# Side-chain swaps at the interface of a minibinder and a bacterial purine NTP pyrophosphatase

The target is purine NTP pyrophosphatase from Bacteria.

Target sequence: MLQFVSSNPNKARELEEILQISIQMKPLEMMEIQTDDLTELVAHKARNAFRLSPSPLLVEDTSLYFEQWGNLPGPFIKWFIKSLTLEKLVDLLFHGENHKARAVCILAFTFDGEKVHCFEGEVLGEIVFPRGNCGFGWDPIFQPIGSQKTFGEMTPTEKQSFSMRERAAHAFKQSAIAQAVQN

Starting binder sequence: DAEEEFRKFRTETLDLAEAGKITYFEYGELMEDKYKELKSKDPSISERWENYVQSLKSFIKELAKAQ

The two are predicted to dock like this:
Amino acid sequence: MLQFVSSNPNKARELEEILQISIQMKPLEMMEIQTDDLTELVAHKARNAFRLSPSPLLVEDTSLYFEQWGNLPGPFIKWFIKSLTLEKLVDLLFHGENHKARAVCILAFTFDGEKVHCFEGEVLGEIVFPRGNCGFGWDPIFQPIGSQKTFGEMTPTEKQSFSMRERAAHAFKQSAIAQAVQN
Amino acid sequence: DAEEEFRKFRTETLDLAEAGKITYFEYGELMEDKYKELKSKDPSISERWENYVQSLKSFIKELAKAQ
């Protein structure tokens, strides 16, 4: 089984569906560094996870960037949601006219806790007042380009066709790591 | 220092696999052989490295099946 170090069962379920590989979710208590660099954050997370549980492993982090706010909320999005409601977060953004956003997922894989391979997926969209009760996290406020629905209004299959996590997982499947085992 | 020897061997052997000079299956086999060698010399070597080898071999098998 592929070890996925996370406490979020929604992420684990989505990754298992995309990768078509049995995933063992392993919740570990880890300190996260404070950075707005998502690649640095996820690489540090992978090394810490390996130190605590030496195994080939995968970690993930997802960020939501509001164009109006530069690199924010970025990787801090769950702190914004925890401290505010989704509706209050959107109210704050709507004081300006630019509601464009990008969602970025980075998967990081390591065999040895030293070399970390990162795989990125990105989806552009707009922030809207919350719609829908499907999915998780900030799904109700993110409307991807190419859809009239927020992620919160989508079935799992619909979301997968737009998902930044799907794009990151696809990059992992096409990587030299995944391809090298075929030989 | 058996653990340091194991970690150094892991790094060197993984470099070979990532350079395409050996397969990831060969990487898994070499890591198992190295663990057994070191354990025979120092039976107190941590079980975490046996667990690492088993996880590595299991992961490589899962990737092969998914293809």
């Amino acid at each position: 089984m592929l070890q996925f170090v996370s406490s979020n069962p929604n992420k684990a379920r989505e990754l298992e569906e995309i990768l078509q590989i049995s995933i063992q979710m392993k919740p570990l208590e880890m300190m996260e560094i404070q950075t707005d660099d998502l690649t640095e954050l996820v690489a540090h997370k992978a090394r810490n996870a390996f130190r605590l549980s030496p195994s080939p492993l995968l970690v993930e982090d997802t960020s939501l960037y509001f164009e109006q706010w530069g690199n924010l909320p970025g990787p801090f999005i769950k702190w914004f949601i925890k401290s505010l409601t989704l509706e209050k977060l959107v109210d704050l953004l709507f004081h300006g006219e630019n509601h464009k956003a990008r969602a970025v997922c980075i998967l990081a894989f390591t065999f040895d806790g030293e070399k970390v391979h990162c795989f990125e997926g990105e989806v552009l969209g707009e922030i809207v007042f919350p719609r829908g009760n499907c999915g998780f996290g900030w799904d109700p406020i993110f409307q991807p380009i190419g859809s009239q629905k927020t992620f919160g209004e989508m079935t799992p299959t619909e979301k997968q066709s737009f998902s930044m996590r799907e794009r990151a997982a696809h990059a992992f499947k096409q990587s030299a790591i995944a391809q090298a085992v075929q030989n | 220092d058996a653990e340091e020897e194991f970690r150094k061997f892991r790094t060197e052997t993984l470099d070979l696999a990532e350079a395409g000079k050996i397969t990831y299956f060969e990487y898994g086999e070499l890591m198992e052989d190295k663990y057994k060698e070191l354990k025979s010399k120092d039976p107190s070597i941590s079980e975490r490295w046996e667990n690492y080898v088993q996880s590595l071999k299991s992961f490589i098998k899962e990737l092969a099946k998914a293809q």

Every structure and every outcome below is computed, not measured; no experiment has tested them.

## Helix 3 against Phe50, Phe111 and Leu2

The first candidate combines Y52H and L56A on the binder's third helix. Tyr52 packs on the target's Phe50, Ser55 and Pro56, and its side chain hydrogen-bonds to the backbone of Phe111. Leu56 packs on Pro56 and Phe111. Upon Y52H and L56A, the complex with the target is predicted to form far less readily, and the starting design stays in place. The model settles neither new side chain in a dependable position. Both are smaller than what they replace, which probably weakens the hydrophobic packing.

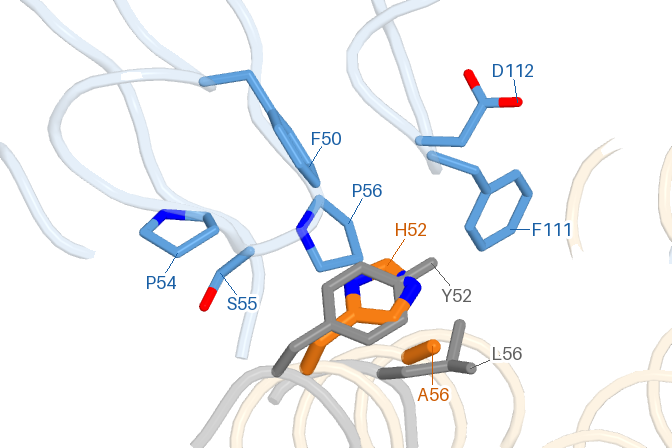
Close-up of Y52H and L56A, with the old side chains gray, the new ones orange and target residues including Phe50, Pro56 and Phe111 blue. Throughout, dashed lines are the polar contacts of just the one model drawn; a bond that most other predictions lack is treated as absent in the text.

The next candidate pairs F59Y with A66P. Phe59 packs on the target's Leu2, Phe109 and Phe111; Ala66, near the end of the helix, makes only slight contact with Gln20 and Ile21. The entry for F59Y with A66P lists its predicted effect on binding as unfavorable, so neither is kept. Tyr59 holds all three contacts, while Pro66 has no lasting one. Tyrosine brings a polar hydroxyl into hydrophobic surroundings and proline tends to disturb a helix; either could contribute.

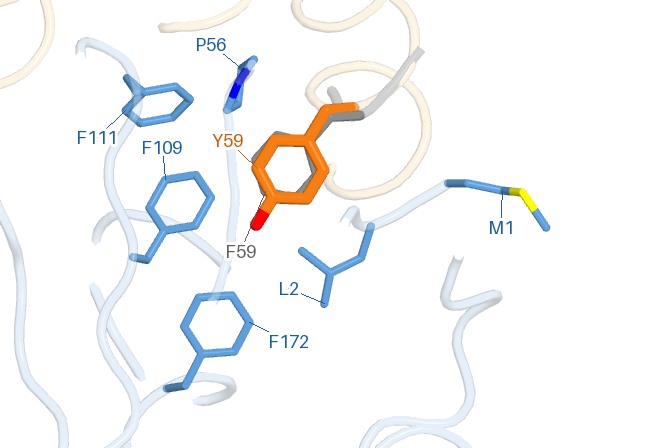
Close-up of F59Y beside the target's Leu2, Phe109 and Phe111.

## Helix 2 at Phe111 and Ala180, with helix 3 alongside

Here Y24F, on the second helix, is joined by A66S. Tyr24 packs on the target's Phe111 and Ala180, and Ala66 grazes Gln20 and Ile21. When you put Y24F and A66S into the binder, predicted affinity for the target rises, and both swaps are carried forward. Phe24 keeps its two contacts and adds Val181; Ser66 also grazes Gln182. Nearby, Glu62 now packs on Ile21 and its side chain hydrogen-bonds to the backbone of Ser22. Losing a hydroxyl plausibly suits Phe24's hydrophobic neighbors, though the pair was not separated.

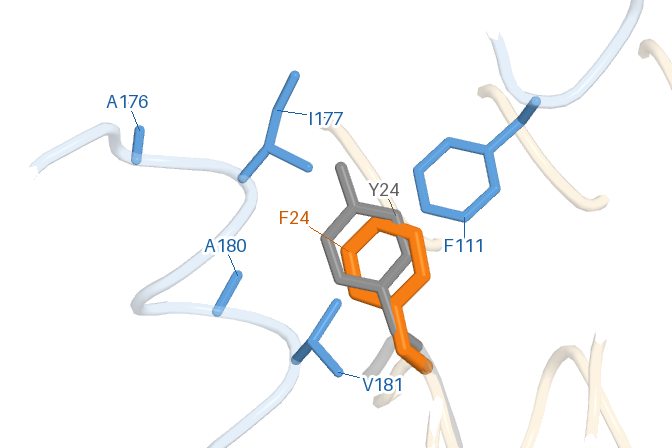
Close-up of Y24F beside the target's Phe111, Ala180 and Val181.

L56A returns, now with L63H. Leu56 packs on the target's Pro56 and Phe111, and Leu63 packs on Val181. The L56A and L63H variant's modelled binding underperforms the best design so far, which stands. Ala56 still reaches both its partners, but His63 only skims Val181 and Gln182. Arg10, Tyr27 and Arg48 gain contacts, while Ile60 loses Val181 and Glu62 loses Ile21. A likely reason is reduced hydrophobic contact, since alanine is smaller than leucine and histidine more polar.

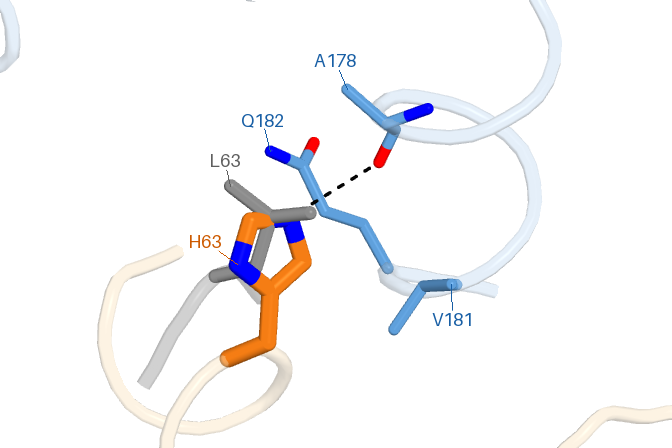
Close-up of L63H beside the target's Ala178, Val181 and Gln182.

The following candidate joins F24H to E62P. Phe24 packs on the target's Phe111, Ala180 and Val181. Glu62 packs on Met1, Ile21 and Ser22, with its side chain hydrogen-bonded to the backbone of Ser22. Upon F24H and E62P, the complex is expected to form far less readily; neither swap is kept. His24 loses Val181, and Pro62 makes no lasting contact. Contacts from Arg10 to Phe50, Trp49 to Pro54 and Ser58 to Met1 also vanish. Proline cannot replace glutamate's side-chain hydrogen bond, which probably explains part of the loss.

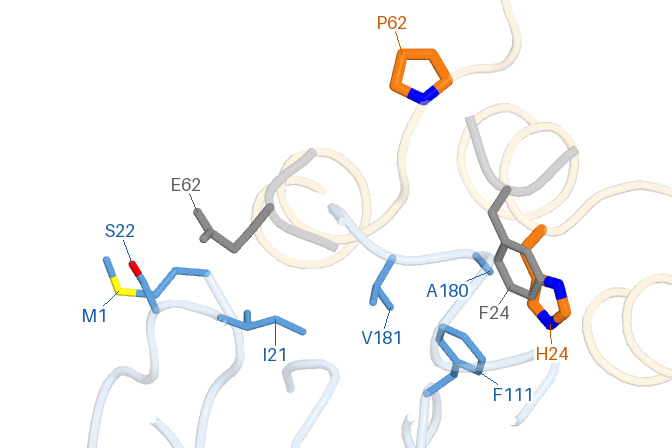
Close-up of F24H and E62P, with target residues including Phe111, Val181, Ile21 and Ser22.

F24H is tried again, this time with F59Y. Phe24 sits on the target's Phe111, Ala180 and Val181, and Phe59 on Leu2, Phe109 and Phe111. The entry for F24H with F59Y lists its predicted effect on binding as strongly unfavorable, and the best design so far is unchanged. His24 loses Ala180. Tyr59 keeps its contacts and adds Pro56, while Ile60 loses Val181. Both swaps add polarity where the neighbors are mostly hydrophobic, a plausible shared cause.

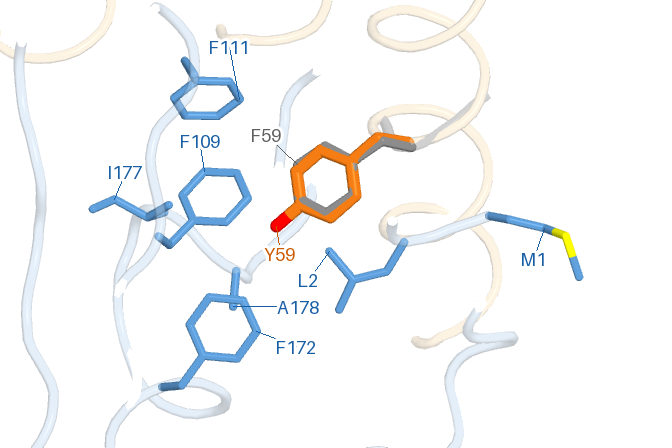
Close-up of F59Y beside the target's Leu2, Phe109 and Phe111.

## Tyr52 and Glu62, on either side of Met1

This candidate carries Y52F and E62G. Tyr52 packs on the target's Phe50, Ser55 and Pro56 and hydrogen-bonds to the backbone of Phe111; Glu62 packs on Met1, Ile21 and Ser22 and hydrogen-bonds to the backbone of Ser22. When you put Y52F and E62G into the binder, predicted affinity for the target falls sharply, and both are dropped. Neither new residue is placed reliably. Phenylalanine lacks tyrosine's hydroxyl and glycine has no side chain, so the loss of both hydrogen bonds is a likely factor.

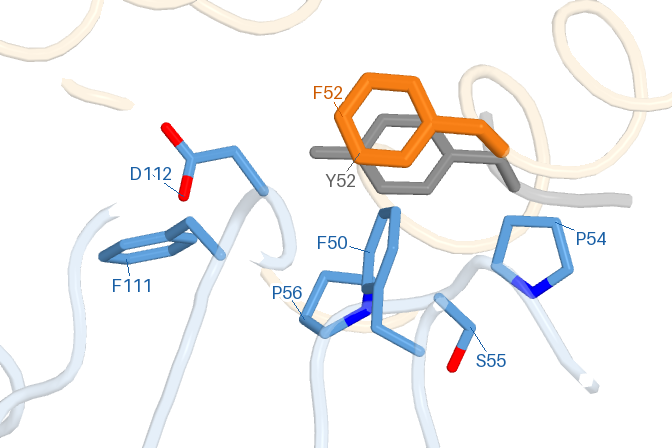
Close-up of Y52F beside the target's Phe50, Pro56 and Phe111.

E62G now comes with Q67V at the binder's tail. Glu62 has the same contacts as before, and Gln67 packs on the target's Gln182. The E62G and Q67V variant's predicted binding underperforms the best design so far, which remains the parent. Gly62 only brushes Met1, while Val67 stays on Gln182. Ser58 gains a backbone-to-backbone hydrogen bond with Met1. The missing glutamate side chain is the clearest change at the interface, though Q67V cannot be ruled out as a contributor.

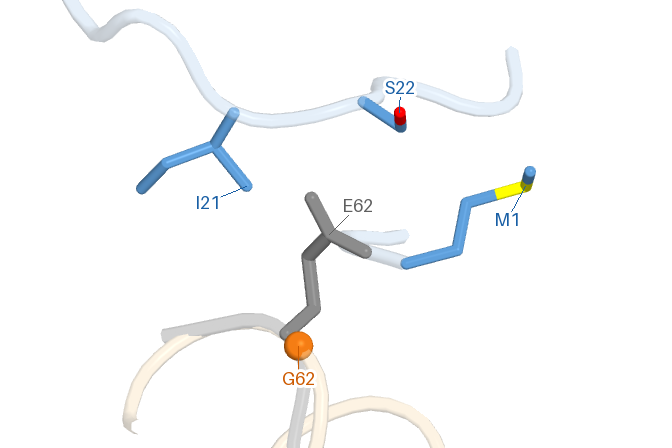
Close-up of E62G beside the target's Met1, Ile21 and Ser22.

## Helix 1 at Glu114, with the aromatic pair at 24 and 52

The first helix enters with T11V, alongside V53A on the third. Thr11 lightly touches the target's Glu114, and Val53 has no lasting target contact. Upon T11V and V53A, the complex is predicted to form far more readily, and both are carried forward. Val11 packs more firmly on Glu114; Ala53 still contacts nothing. Arg7 joins at Glu114, Arg10 hydrogen-bonds to the backbone of Asp112, and Arg48 does so to that of the target's Arg51. Valine's added packing may help, but these contacts do not fully explain so large a gain.

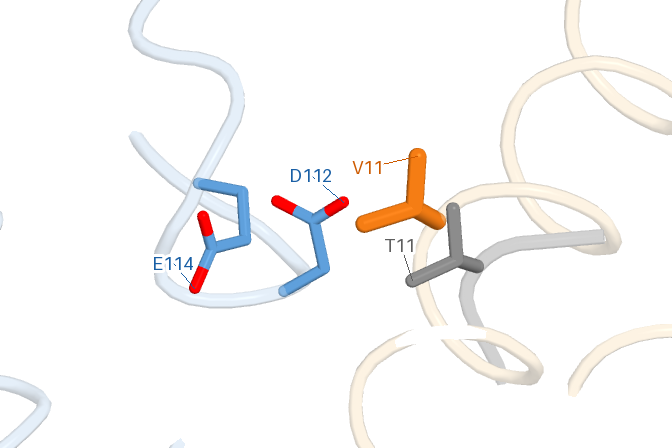
Close-up of T11V beside the target's Asp112 and Glu114.

The next candidate makes F24Y and Y52F together. Phe24 packs on the target's Phe111 and Ala180. Tyr52 packs on Phe50, Pro54, Ser55 and Pro56 and hydrogen-bonds to the backbone of Phe111. The entry for F24Y with Y52F lists its predicted effect on binding as strongly unfavorable, and neither is kept. Tyr24 retains its contacts, but Phe52 loses Pro56 and the hydrogen bond, even as Arg10 gains a salt bridge with Glu114. The lost hydrogen bond is a probable contributor.

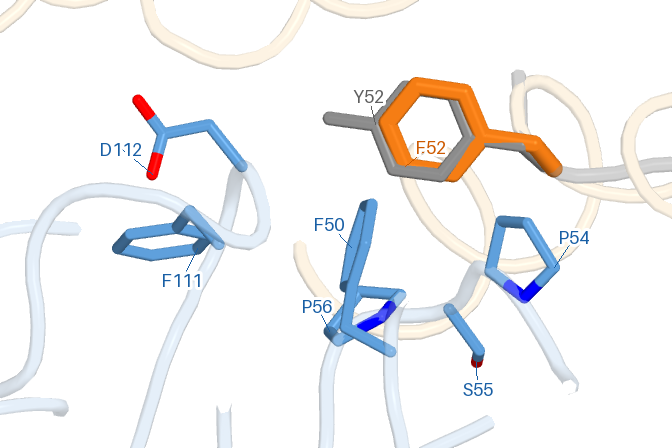
Close-up of Y52F beside the target's Phe50, Pro54 and Phe111.

## Pro54 and the Ala180–Val181 patch

R48E and A64L both lie on the third helix. Arg48 packs on the target's Pro54 and hydrogen-bonds to the backbone of Arg51; Ala64 grazes Val181. When you put R48E and A64L into the binder, predicted affinity for the target rises, and both are carried forward. Glu48 keeps Pro54 without the hydrogen bond, Leu64 packs on Ala180 and Val181, and the backbone of Glu18 hydrogen-bonds to Gln182. Leucine's larger hydrophobic surface is a likely source of the gain, with R48E's share unresolved.

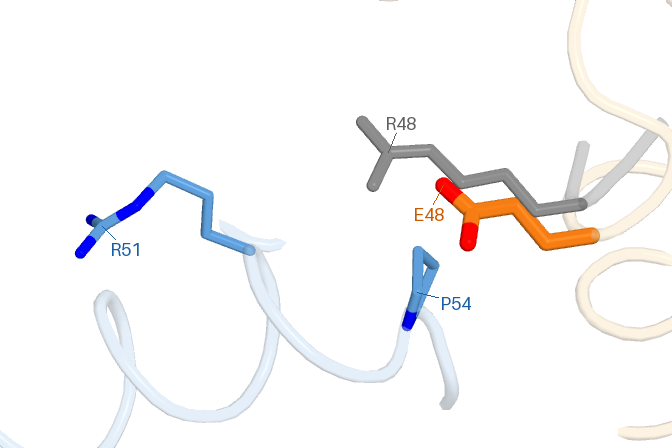
Close-up of R48E beside the target's Arg51 and Pro54.

V11T and F24Y restore two of the starting residues. Val11 packs on the target's Glu114, and Phe24 on Phe111, Gln179 and Ala180. The V11T and F24Y variant's predicted binding falls far short of the best design so far, which is retained. Thr11 has no lasting contact and Tyr24 loses Gln179. Hydrogen bonds from Arg10 to Asp112 and from Glu18 to Gln182 disappear, as does Trp49's packing on Phe50. Greater polarity at both positions may be less compatible with the packing there.

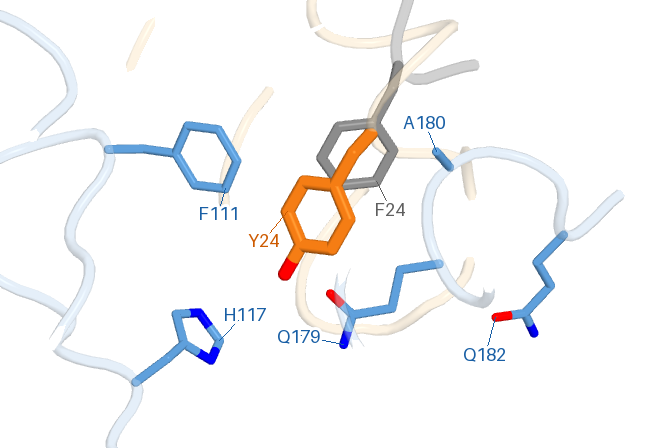
Close-up of F24Y beside the target's Phe111, Gln179 and Ala180.

Another candidate couples K57F with Q67V. Lys57 has no lasting target contact, and Gln67 packs on the target's Val181. Upon K57F and Q67V, the complex is predicted to form far less readily, so both are discarded. Neither new side chain is placed with any certainty. With Lys57 making no contact to lose, the interface offers no clear explanation.

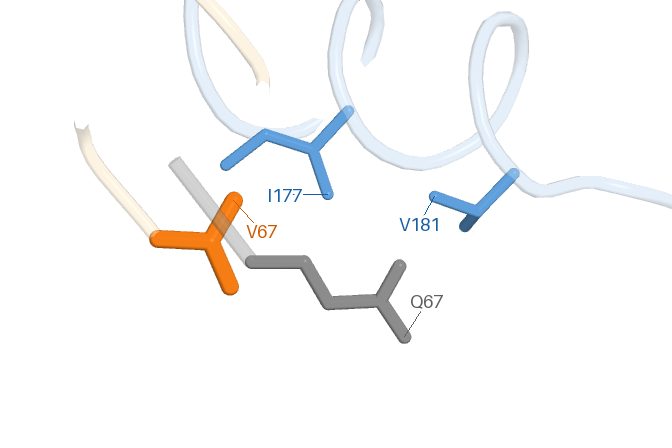
Close-up of Q67V beside the target's Ile177 and Val181.

## Ser22, Lys115 and Met1

E62R is combined with Q67F. Glu62 packs on the target's Ile21 and Ser22 and hydrogen-bonds to Ser22, including its backbone; Gln67 packs on Val181. The entry for E62R with Q67F lists its predicted effect on binding as strongly unfavorable, and neither is kept. Arg62 packs on Met1 instead, and Phe67 only skims Ala178 and Gln182. Contacts from Glu18, Thr23 and Phe24 are lost too. Reversing the charge at 62 fits the loss of the Ser22 hydrogen bonds.

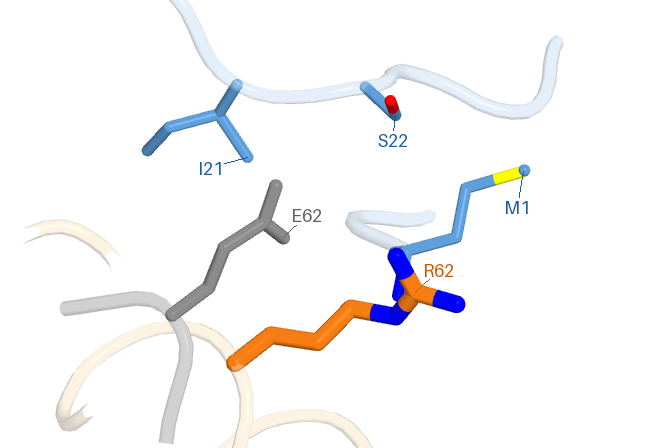
Close-up of E62R beside the target's Met1, Ile21 and Ser22.

V11L is paired with L64E. Val11 packs on the target's Glu114, and Leu64 on Ala180 and Val181. When you put V11L and L64E into the binder, predicted affinity for the target falls, and the best design so far holds. Leu11 shifts to Lys115, and Glu64 barely reaches Ala180. Glu18's backbone hydrogen bond to Gln182 and Ser66's packing on Ile177 also go. A charged glutamate is probably a poor substitute for leucine on this hydrophobic patch.

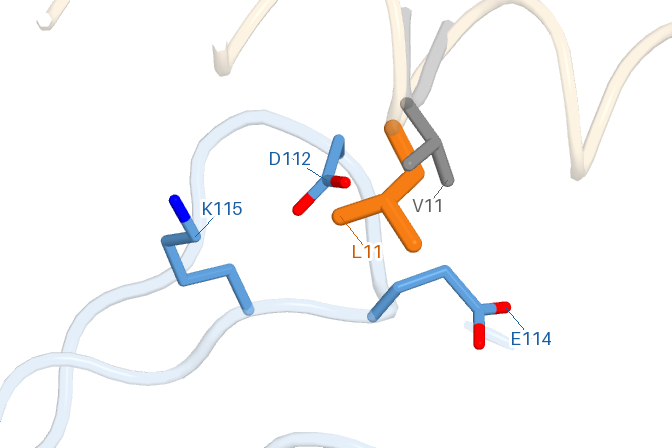
Close-up of V11L beside the target's Asp112, Glu114 and Lys115.

E48R, which restores the starting arginine, is joined by S55A. Glu48 packs on the target's Pro54, and the binder's Ser55 shares a backbone-to-backbone hydrogen bond with Met1. The E48R and S55A variant's predicted binding falls far below the best design so far, and both are rejected. Arg48 keeps Pro54 and regains its hydrogen bond to the backbone of Arg51; Ala55 keeps its own backbone bond. Only Thr23's packing on Asn183 is lost, too little to explain so large a drop.

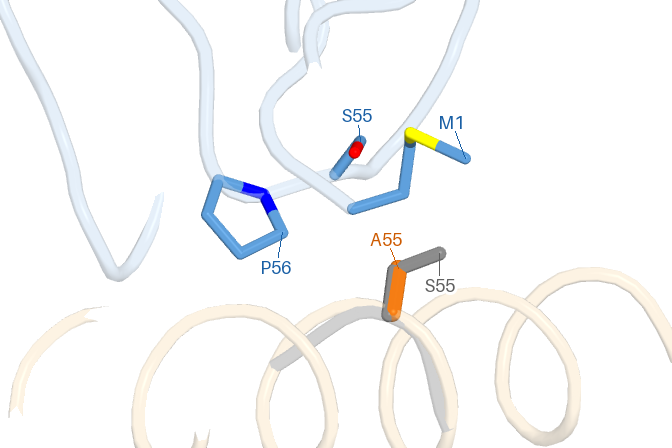
Close-up of S55A beside the target's Met1, Ser55 and Pro56.

## The overall best design

The best design overall is the candidate that added R48E and A64L. It also carries Y24F, A66S, T11V and V53A, and is predicted to bind far better than the starting design.

Final binder sequence: DAEEEFRKFRVETLDLAEAGKITFFEYGELMEDKYKELKSKDPSISEEWENYAQSLKSFIKELLKSQ

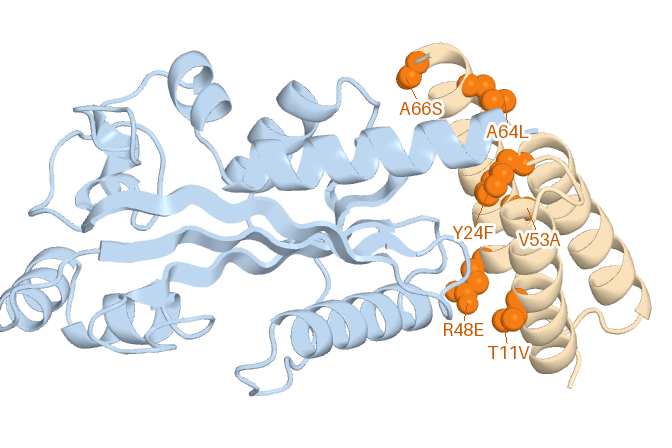
The whole final complex, with the target pale blue, the binder pale orange and the side chains that differ from the start shown as orange spheres.

## What this target wants from a binder

The predictions favor a broad hydrophobic contact framed by a few well-placed polar groups. At position 52, they favor tyrosine, which combines aromatic packing around Phe50 and Pro56 with a hydrogen bond to the backbone of Phe111; histidine and phenylalanine both appear only in losing pairs. Phenylalanine is favored at 24, against Phe111 and Ala180, and at 59, against Leu2, Phe109 and Phe111. Tyrosine or histidine at 24, and tyrosine at 59, are best avoided.

Leucine looks suitable at 56, 63 and 64, where smaller or more polar replacements accompany losses. Glutamate at 62 suits Ser22; proline, glycine and arginine all forfeit its hydrogen bonds. Valine is favored at 11 beside Glu114, over threonine and leucine. Glutamate at 48 also appears in the better pairing, but its contacts do not show why. At the tail, the predictions give no support for replacing Gln67 with valine or phenylalanine.

Most of these lessons rest on paired swaps, so the share belonging to each residue remains uncertain.